A glutamate stood in the middle of the binding site, on a strand that offered a partner both backbone hydrogen bonds and a negative charge. It belonged to the target, an LSM domain-containing protein from Lacticaseibacillus, and the binder was a nanobody. None of these binders was made or assayed; structures and binding effects alike were predicted.

Target sequence: MNLDKYLFKNVRLTFSDGQILVGYIDDVTEAYDNENNEQSMTIIPAEGSLKGRPVEVFKSEIETVS

Starting nanobody: DVQLVESGGGLVQAGGSLGLSCAASGTIYRIYGMGWYRQAPGKQREMVATSFSEDNTKYADSAKGRFTISRDNAKNTVYLQMNSLKPEDTAVYYCNYRLPVSPYMKLIYWGQGTQVTVSS

Predicted structure:
């Protein structure tokens, strides 16, 4: 899964424990810039306790993107 | 809640040096990473340097050999020493802190930015 295609899009993320995060992707960090050599992206949640706050999630933690 | 305050920006001639600092206020239990980013007018914000630990740092190619990130964990402060500055380094420089809020998510705090202007 290449996270670049989600940049500047509204997405629904699911995690392996069933948690869901819905929001806008305002940045994708390439693997060579991250500690563990994997992509991450910044999501701005549309709802919930973190609404409007930039949150970094790593590729390996994401089960699905839709 | 955490607030970040940058300082050290300003006007400098090409070939000169500047030191930036960014201090976090508030109660901070754990920090995943501290970084410096920059944004020139009409361009995307880009990473300059990120410290994940004292022994694990990443630099953009444009910064390698000229810029040094360092941190003082006791003061929750990150520094960027910029040497051999060039006009293309002109930008607003932002610090950020990444704090774990769950196994999956890190909340990103951004400073307000400090202007660095390098004249030829």
């Amino acid at each position: 899964m290449n996270l670049d295609k989600y940049l500047f899009k509204n997405v629904r993320l699911t995690f392996s424990d069933g948690q869901i995060l819905v929001g806008y992707i305002d940045d994708v960090t390439e693997a060579y810039d991250n500690e563990n050599n994997e992509q991450s992206m910044t999501i701005i949640p549309a709802e919930g306790s973190l609404k409007g706050r930039p949150v970094e999630v790593f590729k390996s933690e994401i089960e699905t993107v839709s | 809640d955490v607030q970040l305050v940058e300082s050290g920006g300003g006007l400098v001639q090409a070939g000169g040096s500047l030191g930036l600092s960014c201090a976090a206020s508030g109660t901070i239990y754990r920090i995943y990473g501290m970084g410096w980013y920059r944004q020139a007018p009409g361009k995307q914000r880009e990473m300059v340097a990120t410290s994940f630990s004292e022994d694990n740092t990443k630099y953009a190619d444009s910064a390698k050999g000229r810029f040094t990130i360092s941190r003082d964990n006791a003061k929750n402060t990150v520094y960027l020493q910029m040497n051999s500055l060039k006009p293309e380094d002109t930008a607003v420089y932002y610090c950020n802190y990444r704090l774990p809020v769950s196994p999956y998510m890190k909340l990103i705090y951004w400073g307000q930015g400090t202007q660095v202007t390098v004249s030829s």

Numbering is sequential along each chain, not by an antibody scheme, and residues are the binder's unless marked as the target's. Initially, CDR3 paired its backbone with that glutamate, target Glu56, and with target Pro54. CDR1 and CDR2 met the loop carrying target Glu35, while framework Asp1 and Met47 reached target Arg53 and Asp33, respectively.

Step 1 put isoleucine in place of Phe52 in CDR2, with valine in place of Tyr104 and phenylalanine in place of Ile108 in CDR3. Phe52 had rested on target Asn34 and Glu35, Tyr104 on target Phe15, Asp17 and Glu61, and Ile108 on target Thr42, Pro54 and Glu56. Predicted binding was far weaker. No reliable complex emerged, and with separate patches altered together, no single substitution could be blamed.

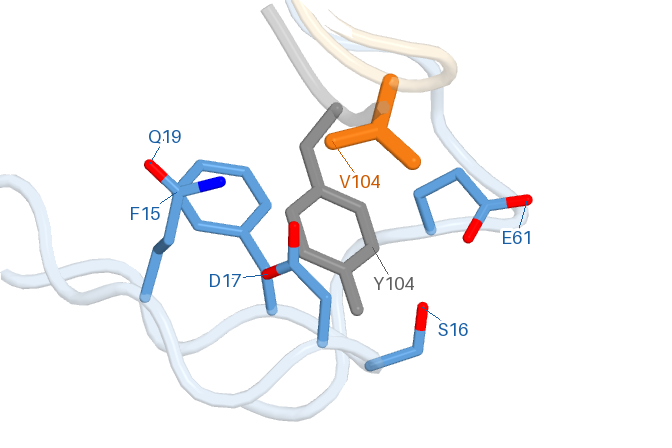
Valine (orange) in place of Tyr104 (gray), with target Phe15, Asp17 and Glu61 in blue. Each close-up shows one of several predicted models, with close polar atoms joined by dashes; the discussion ignores those that don't recur across predictions.

Step 2 tried leucine in place of Tyr32 in CDR1, with threonine in place of Arg98 and asparagine in place of Tyr104 in CDR3. Tyr32 had contacted target Glu35 and Phe58, and Arg98 had formed a salt bridge with target Glu56. This was a far poorer predicted binder. It could not be placed with confidence, perhaps because aromatic packing and a charge pair were removed together.

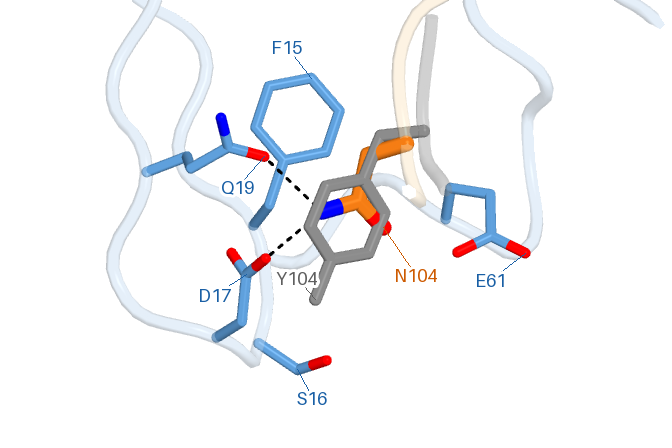
Asparagine in place of Tyr104, near target Phe15, Asp17 and Glu61.

Step 3 introduced serine in place of Glu54, a CDR2 residue without lasting contacts, and arginine in place of Lys106, a CDR3 residue that paired with the backbone of target Glu56 and lay against target Phe58. The variant was predicted to bind better and became the running best. Arg106 kept those contacts and added salt bridges to target Glu56 and Glu61. Ser54 hydrogen-bonded to target Glu35, as Tyr32 and Asn56 ceased to. Removing a negative charge and adding arginine's broad cationic group probably suited this acidic surface.

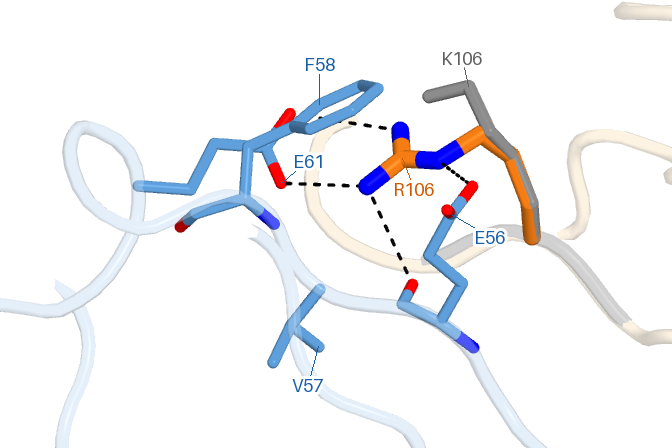
Arginine in place of Lys106, beside target Glu56, Phe58 and Glu61.

In step 4, CDR2 received tyrosine in place of Phe52 and arginine in place of Asn56, both of which had leaned on target Glu35. The pair was predicted to diminish binding. That packing survived, and Arg56 and framework Lys58 gained hydrogen bonds to the target loop's backbone, so the contacts did not explain the decline.

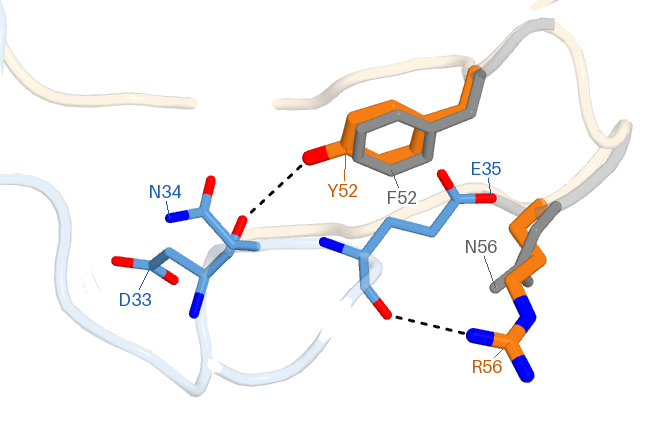
Tyrosine in place of Phe52 and arginine in place of Asn56, by target Asp33, Asn34 and Glu35.

Step 5 set arginine in place of Tyr104 and serine in place of Tyr109, removing CDR3 tyrosines that had hydrogen-bonded to target Asp17 and Arg53, respectively. The result was predicted to bind far worse. Arg104 formed salt bridges with target Asp17 and Glu61, while Ser109 made no lasting contact. Added charge pairs apparently could not make up for losing one or both rings.

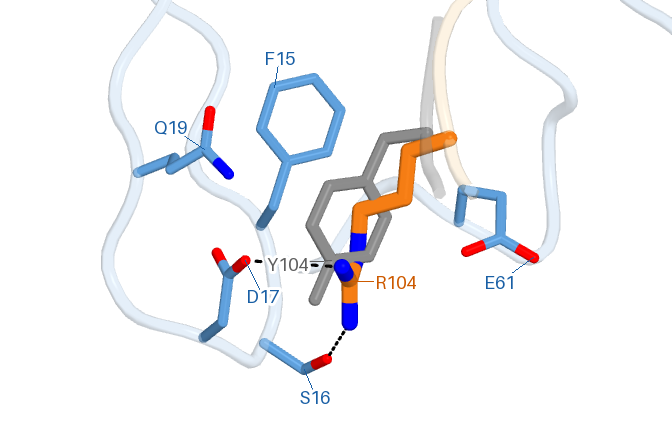
Arginine in place of Tyr104, with target Phe15, Ser16, Asp17 and Glu61.

Step 6 combined tyrosine in place of Asn56, next to target Glu35, with glycine in place of Met105, a CDR3 residue covering target Leu21, Leu50 and Val55. Predicted binding was weaker. Tyr56 still met target Glu35, but Gly105 only grazed the strand. Glycine probably left the hydrophobic patch uncovered and loosened CDR3.

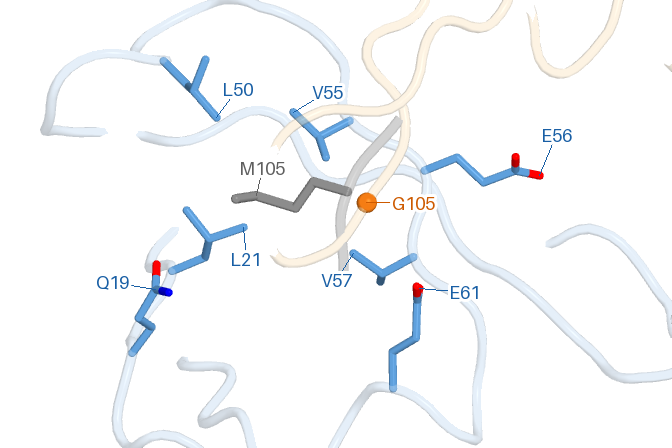
Glycine in place of Met105, near target Leu21, Leu50 and Val55.

Step 7 brought isoleucine in place of Asn56, again by target Glu35, and valine in place of Leu107, which had rested on target Arg53. Together they were predicted to boost binding, and both joined the running best. Ile56 stayed against target Glu35, and Val107 made only glancing contact. Tyr32 regained its hydrogen bond to target Glu35, and Phe52 its contact with target Asn34. Beta-branched residues favor extended backbones, so they may have steadied the binder's shape.

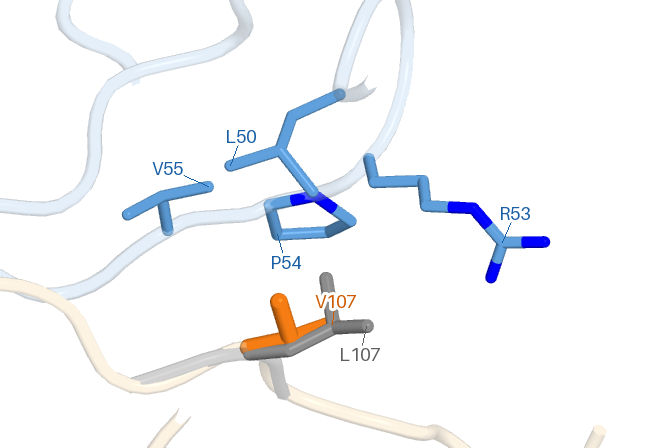
Valine in place of Leu107, alongside target Leu50, Arg53, Pro54 and Val55.

Step 8 used isoleucine in place of Tyr32 and glutamate in place of Tyr104. The former tyrosine had touched target Glu35 and Phe58, and the latter by now hydrogen-bonded to target Ser16. The combination was predicted to be strongly deleterious. No dependable binding mode was found; beyond the lost rings, Glu104 may have been repelled by target Asp17 and Glu61.

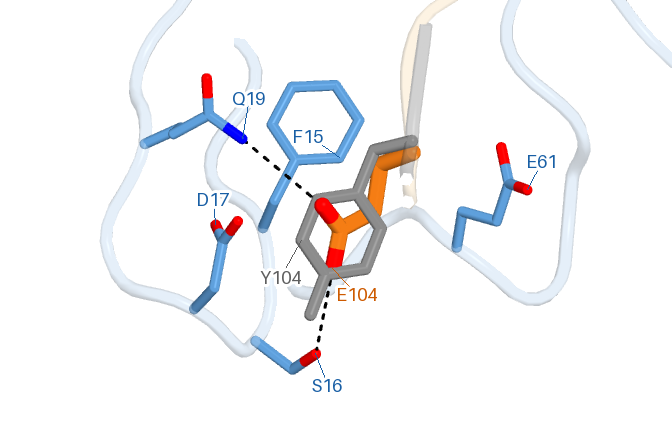
Glutamate in place of Tyr104, near target Ser16, Asp17 and Glu61.

Step 9 placed tryptophan in place of Tyr32, by target Glu35 and Phe58, and phenylalanine in place of Ile108, by target Thr42, Pro54 and Glu56. A far poorer predicted binder resulted. Its position on the target was uncertain, though either larger ring could have crowded the interface.

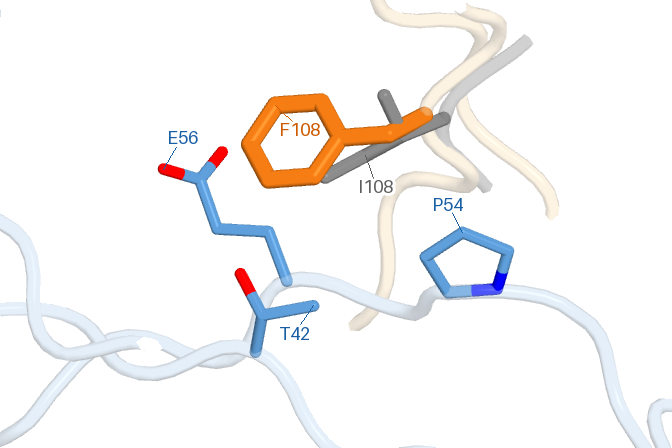
Phenylalanine in place of Ile108, with target Thr42, Pro54 and Glu56.

Step 10 restored lysine in place of Arg106, which had bridged target Glu56 and Glu61, and leucine in place of Val107, which had only brushed the target. The variant was predicted to bind worse. Leu107 returned to target Arg53, and Lys106 kept the backbone pairing but lacked the salt bridges. Their loss was a likely cause, although the substitutions were not separated.

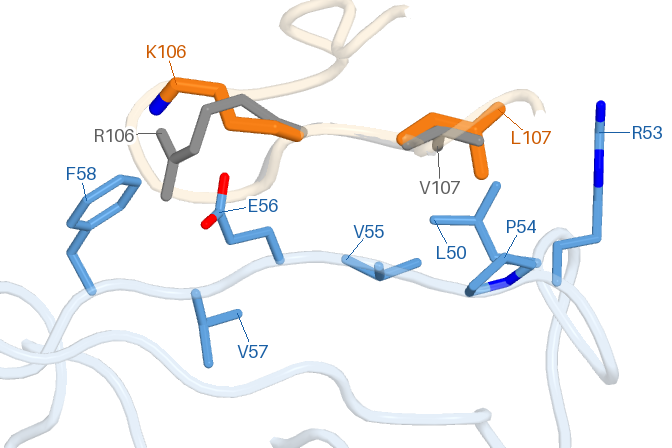
Lysine in place of Arg106 and leucine in place of Val107, along target Arg53, Glu56 and Phe58.

Step 11 paired threonine in place of Ile108, which had covered target Thr42, Pro54 and Glu56, with proline in place of Tyr109, by then only skimming target Arg53. Predicted binding was much weaker. The binder shifted, and Thr108 hydrogen-bonded to target Pro54 but lost the packing there and on target Thr42. Reduced hydrophobic contact, or backbone strain from proline, could have been responsible.

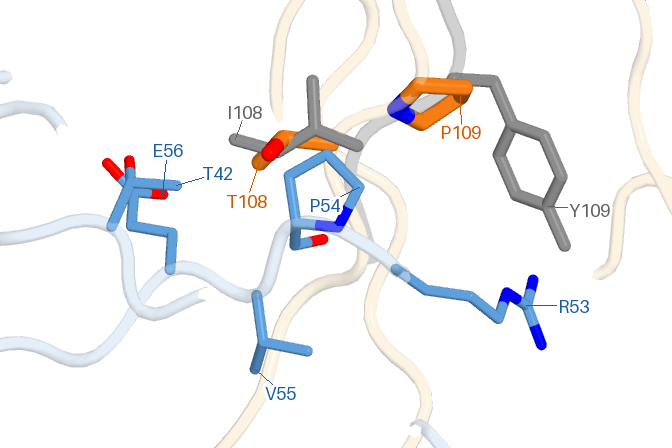
Threonine in place of Ile108 and proline in place of Tyr109, near target Thr42, Arg53 and Pro54.

Step 12 put lysine in place of Phe52, threonine in place of Ser102 and phenylalanine in place of Arg106. Phe52 had lain on target Asn34 and Glu35, Ser102 in CDR3 had no stable partner, and Arg106 had engaged target Glu56, Phe58 and Glu61. The set was predicted to diminish binding greatly. Lys52 hydrogen-bonded to target Asn34 and Thr102 grazed target Gln19. Phe106 still met target Phe58 but could form no salt bridges, again suggesting that those mattered.

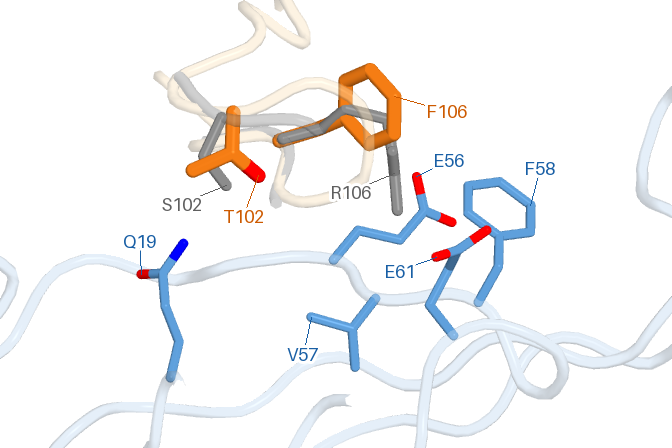
Phenylalanine in place of Arg106 and threonine in place of Ser102, with target Gln19, Glu56, Phe58 and Glu61.

Step 13 tried methionine in place of Tyr32, a hydrogen-bond partner of target Glu35, and phenylalanine in place of Ile108, which sat over target Pro54. This design was predicted to bind far worse and yielded no trustworthy complex. Every variant with Phe108 fared this way, hinting at a poor fit, but each had also lost a contacting tyrosine.

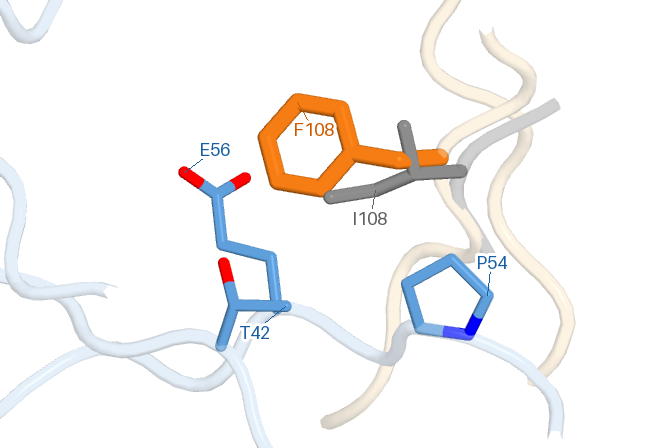
Phenylalanine in place of Ile108, beside target Thr42, Pro54 and Glu56.

In step 14 came leucine in place of Ile108, on target Thr42, Pro54 and Glu56, and phenylalanine in place of Tyr109, at the fringe of target Arg53. The outcome was a poorer predicted binder. Leu108 kept the backbone hydrogen bond but exchanged target Thr42 for target Val55, while Phe109 stayed peripheral. Isoleucine's shape or tyrosine's hydroxyl may have mattered.

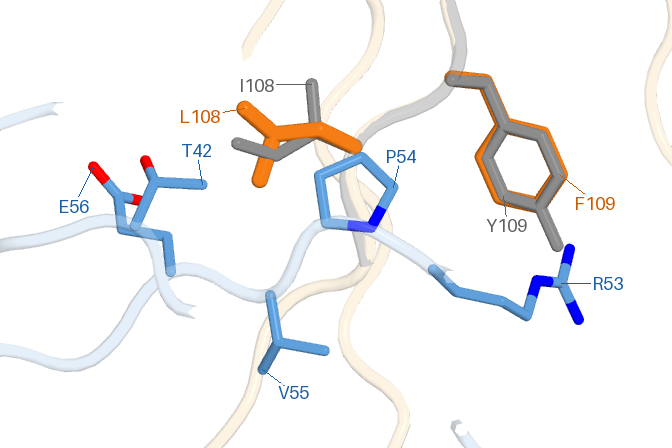
Leucine in place of Ile108 and phenylalanine in place of Tyr109, by target Thr42, Arg53, Pro54 and Val55.

Step 15 introduced tyrosine in place of Phe52, leucine in place of Pro103 and phenylalanine in place of Met105. Phe52 had met target Asn34 and Glu35, Pro103 had brushed target Glu61, and Met105 had covered target Phe15, Leu21 and Val55. The change was predicted to be roughly neutral, and the running best stood. Phe105 also reached target Gln19, Leu50 and Val57, Tyr52 lost target Asn34, and Leu103 remained marginal. The hydrophobic patch seemed to accept a ring, though gains and losses may have cancelled.

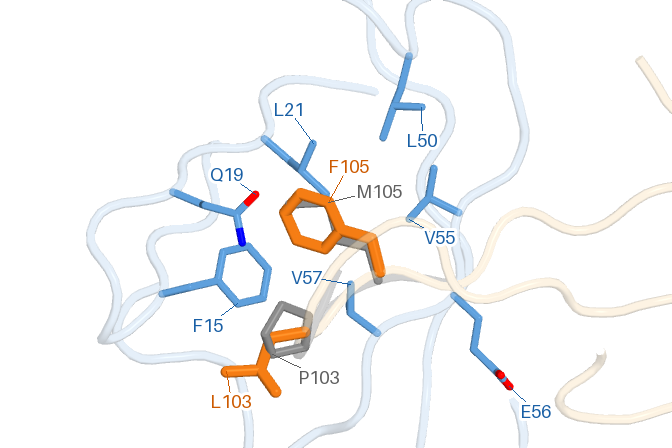
Phenylalanine in place of Met105 and leucine in place of Pro103, with target Phe15, Leu21, Leu50 and Val55.

Step 16 combined leucine in place of Phe52, phenylalanine in place of Tyr104 and methionine in place of Tyr109. The old residues had respectively pressed on target Asn34 and Glu35, hydrogen-bonded to target Ser16 and grazed target Arg53. Predicted binding was far weaker. Phe104 kept its packing without the hydrogen bond, and Leu52 scarcely reached target Glu35. Asp1, Tyr32 and Ser54 lost polar contacts too, suggesting a general loosening.

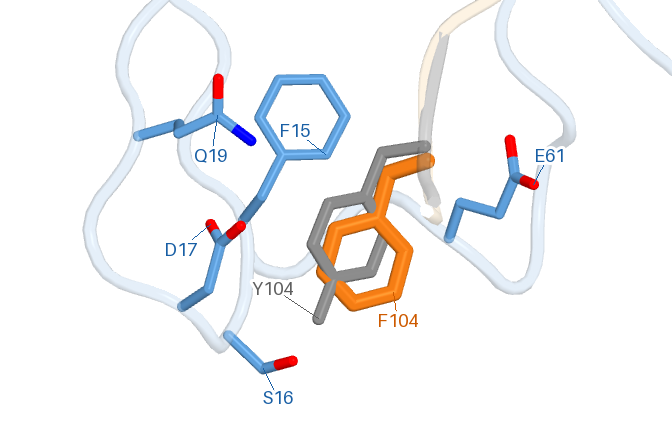
Phenylalanine in place of Tyr104, among target Phe15, Ser16, Asp17 and Glu61.

Step 17 set isoleucine in place of Phe52, on the target loop, glycine in place of Arg98, paired with target Glu56, and phenylalanine in place of Tyr109, near target Arg53. These were predicted to be severely deleterious. No convincing arrangement remained to inspect, but losing the ring at 52 and the charge at 98 was a plausible cause.

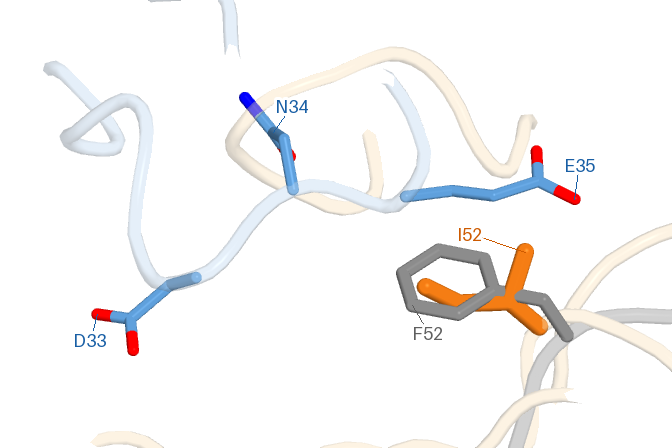
Isoleucine in place of Phe52, laid onto the earlier design's pose, by target Asp33, Asn34 and Glu35.

Step 18 brought alanine in place of Gly33 in CDR1, tryptophan in place of Phe52 and lysine in place of Arg98. Gly33 had made no lasting contact, Phe52 had touched target Asn34 and Glu35, and Arg98 had paired with target Glu56. The variant was a better predicted binder and became the running best. Trp52 extended onto target Asp33, Lys98 preserved the salt bridge, and Lys58 gained a hydrogen bond to the backbone of target Asn34, while Ala33 stayed out of contact. Broader coverage of the loop may have helped, though no substitution was isolated.

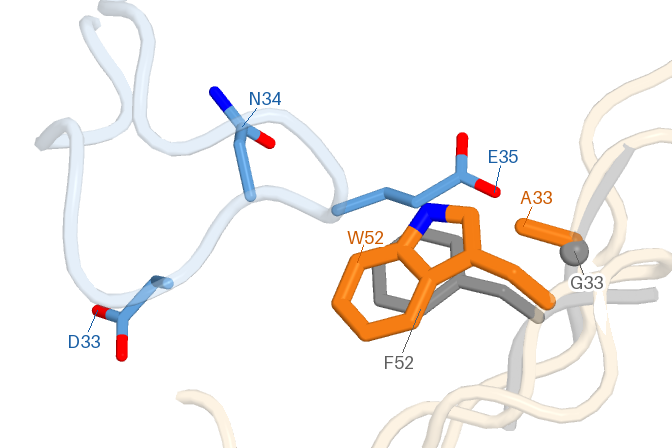
Tryptophan in place of Phe52 and alanine in place of Gly33, with target Asp33, Asn34 and Glu35.

That design was the best overall, with a confidently modelled interface and far stronger predicted binding than the start. It carried Ala33, Trp52, Ser54, Ile56, Lys98, Arg106 and Val107.

Final nanobody: DVQLVESGGGLVQAGGSLGLSCAASGTIYRIYAMGWYRQAPGKQREMVATSWSSDITKYADSAKGRFTISRDNAKNTVYLQMNSLKPEDTAVYYCNYKLPVSPYMRVIYWGQGTQVTVSS

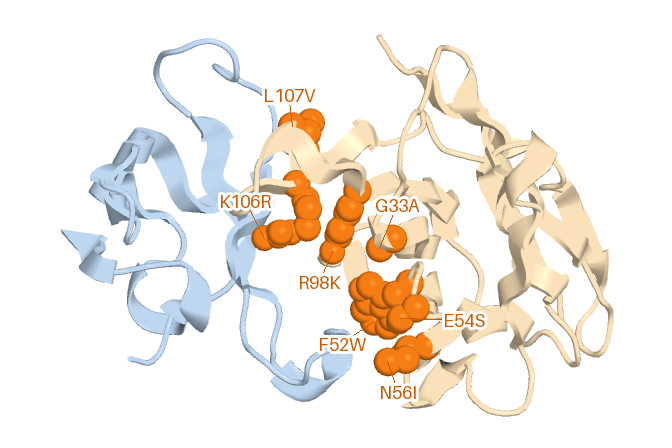
The final complex, with the target pale blue, the binder pale orange and side chains that differ from the start as orange spheres.

The predictions favored a CDR3 paired with the backbone of target Pro54 and Glu56, although preferences at single positions remained inferences from grouped substitutions. Arginine suited 106, between target Glu56 and Glu61, and a positive side chain suited 98. Around them, the better predicted binders kept tyrosine at 104, methionine at 105 over the hydrophobic patch, where phenylalanine also seemed tolerated, and beta-branched valine and isoleucine at 107 and 108. Against target Asp33 to Glu35, they favored tyrosine at 32, tryptophan at 52, serine at 54 and isoleucine at 56. The predictions argued against replacing Tyr32, Tyr104 or Tyr109, stripping the side chain from 105, reshaping Ile108, or removing positive charge from 98 or 106 opposite this acidic site.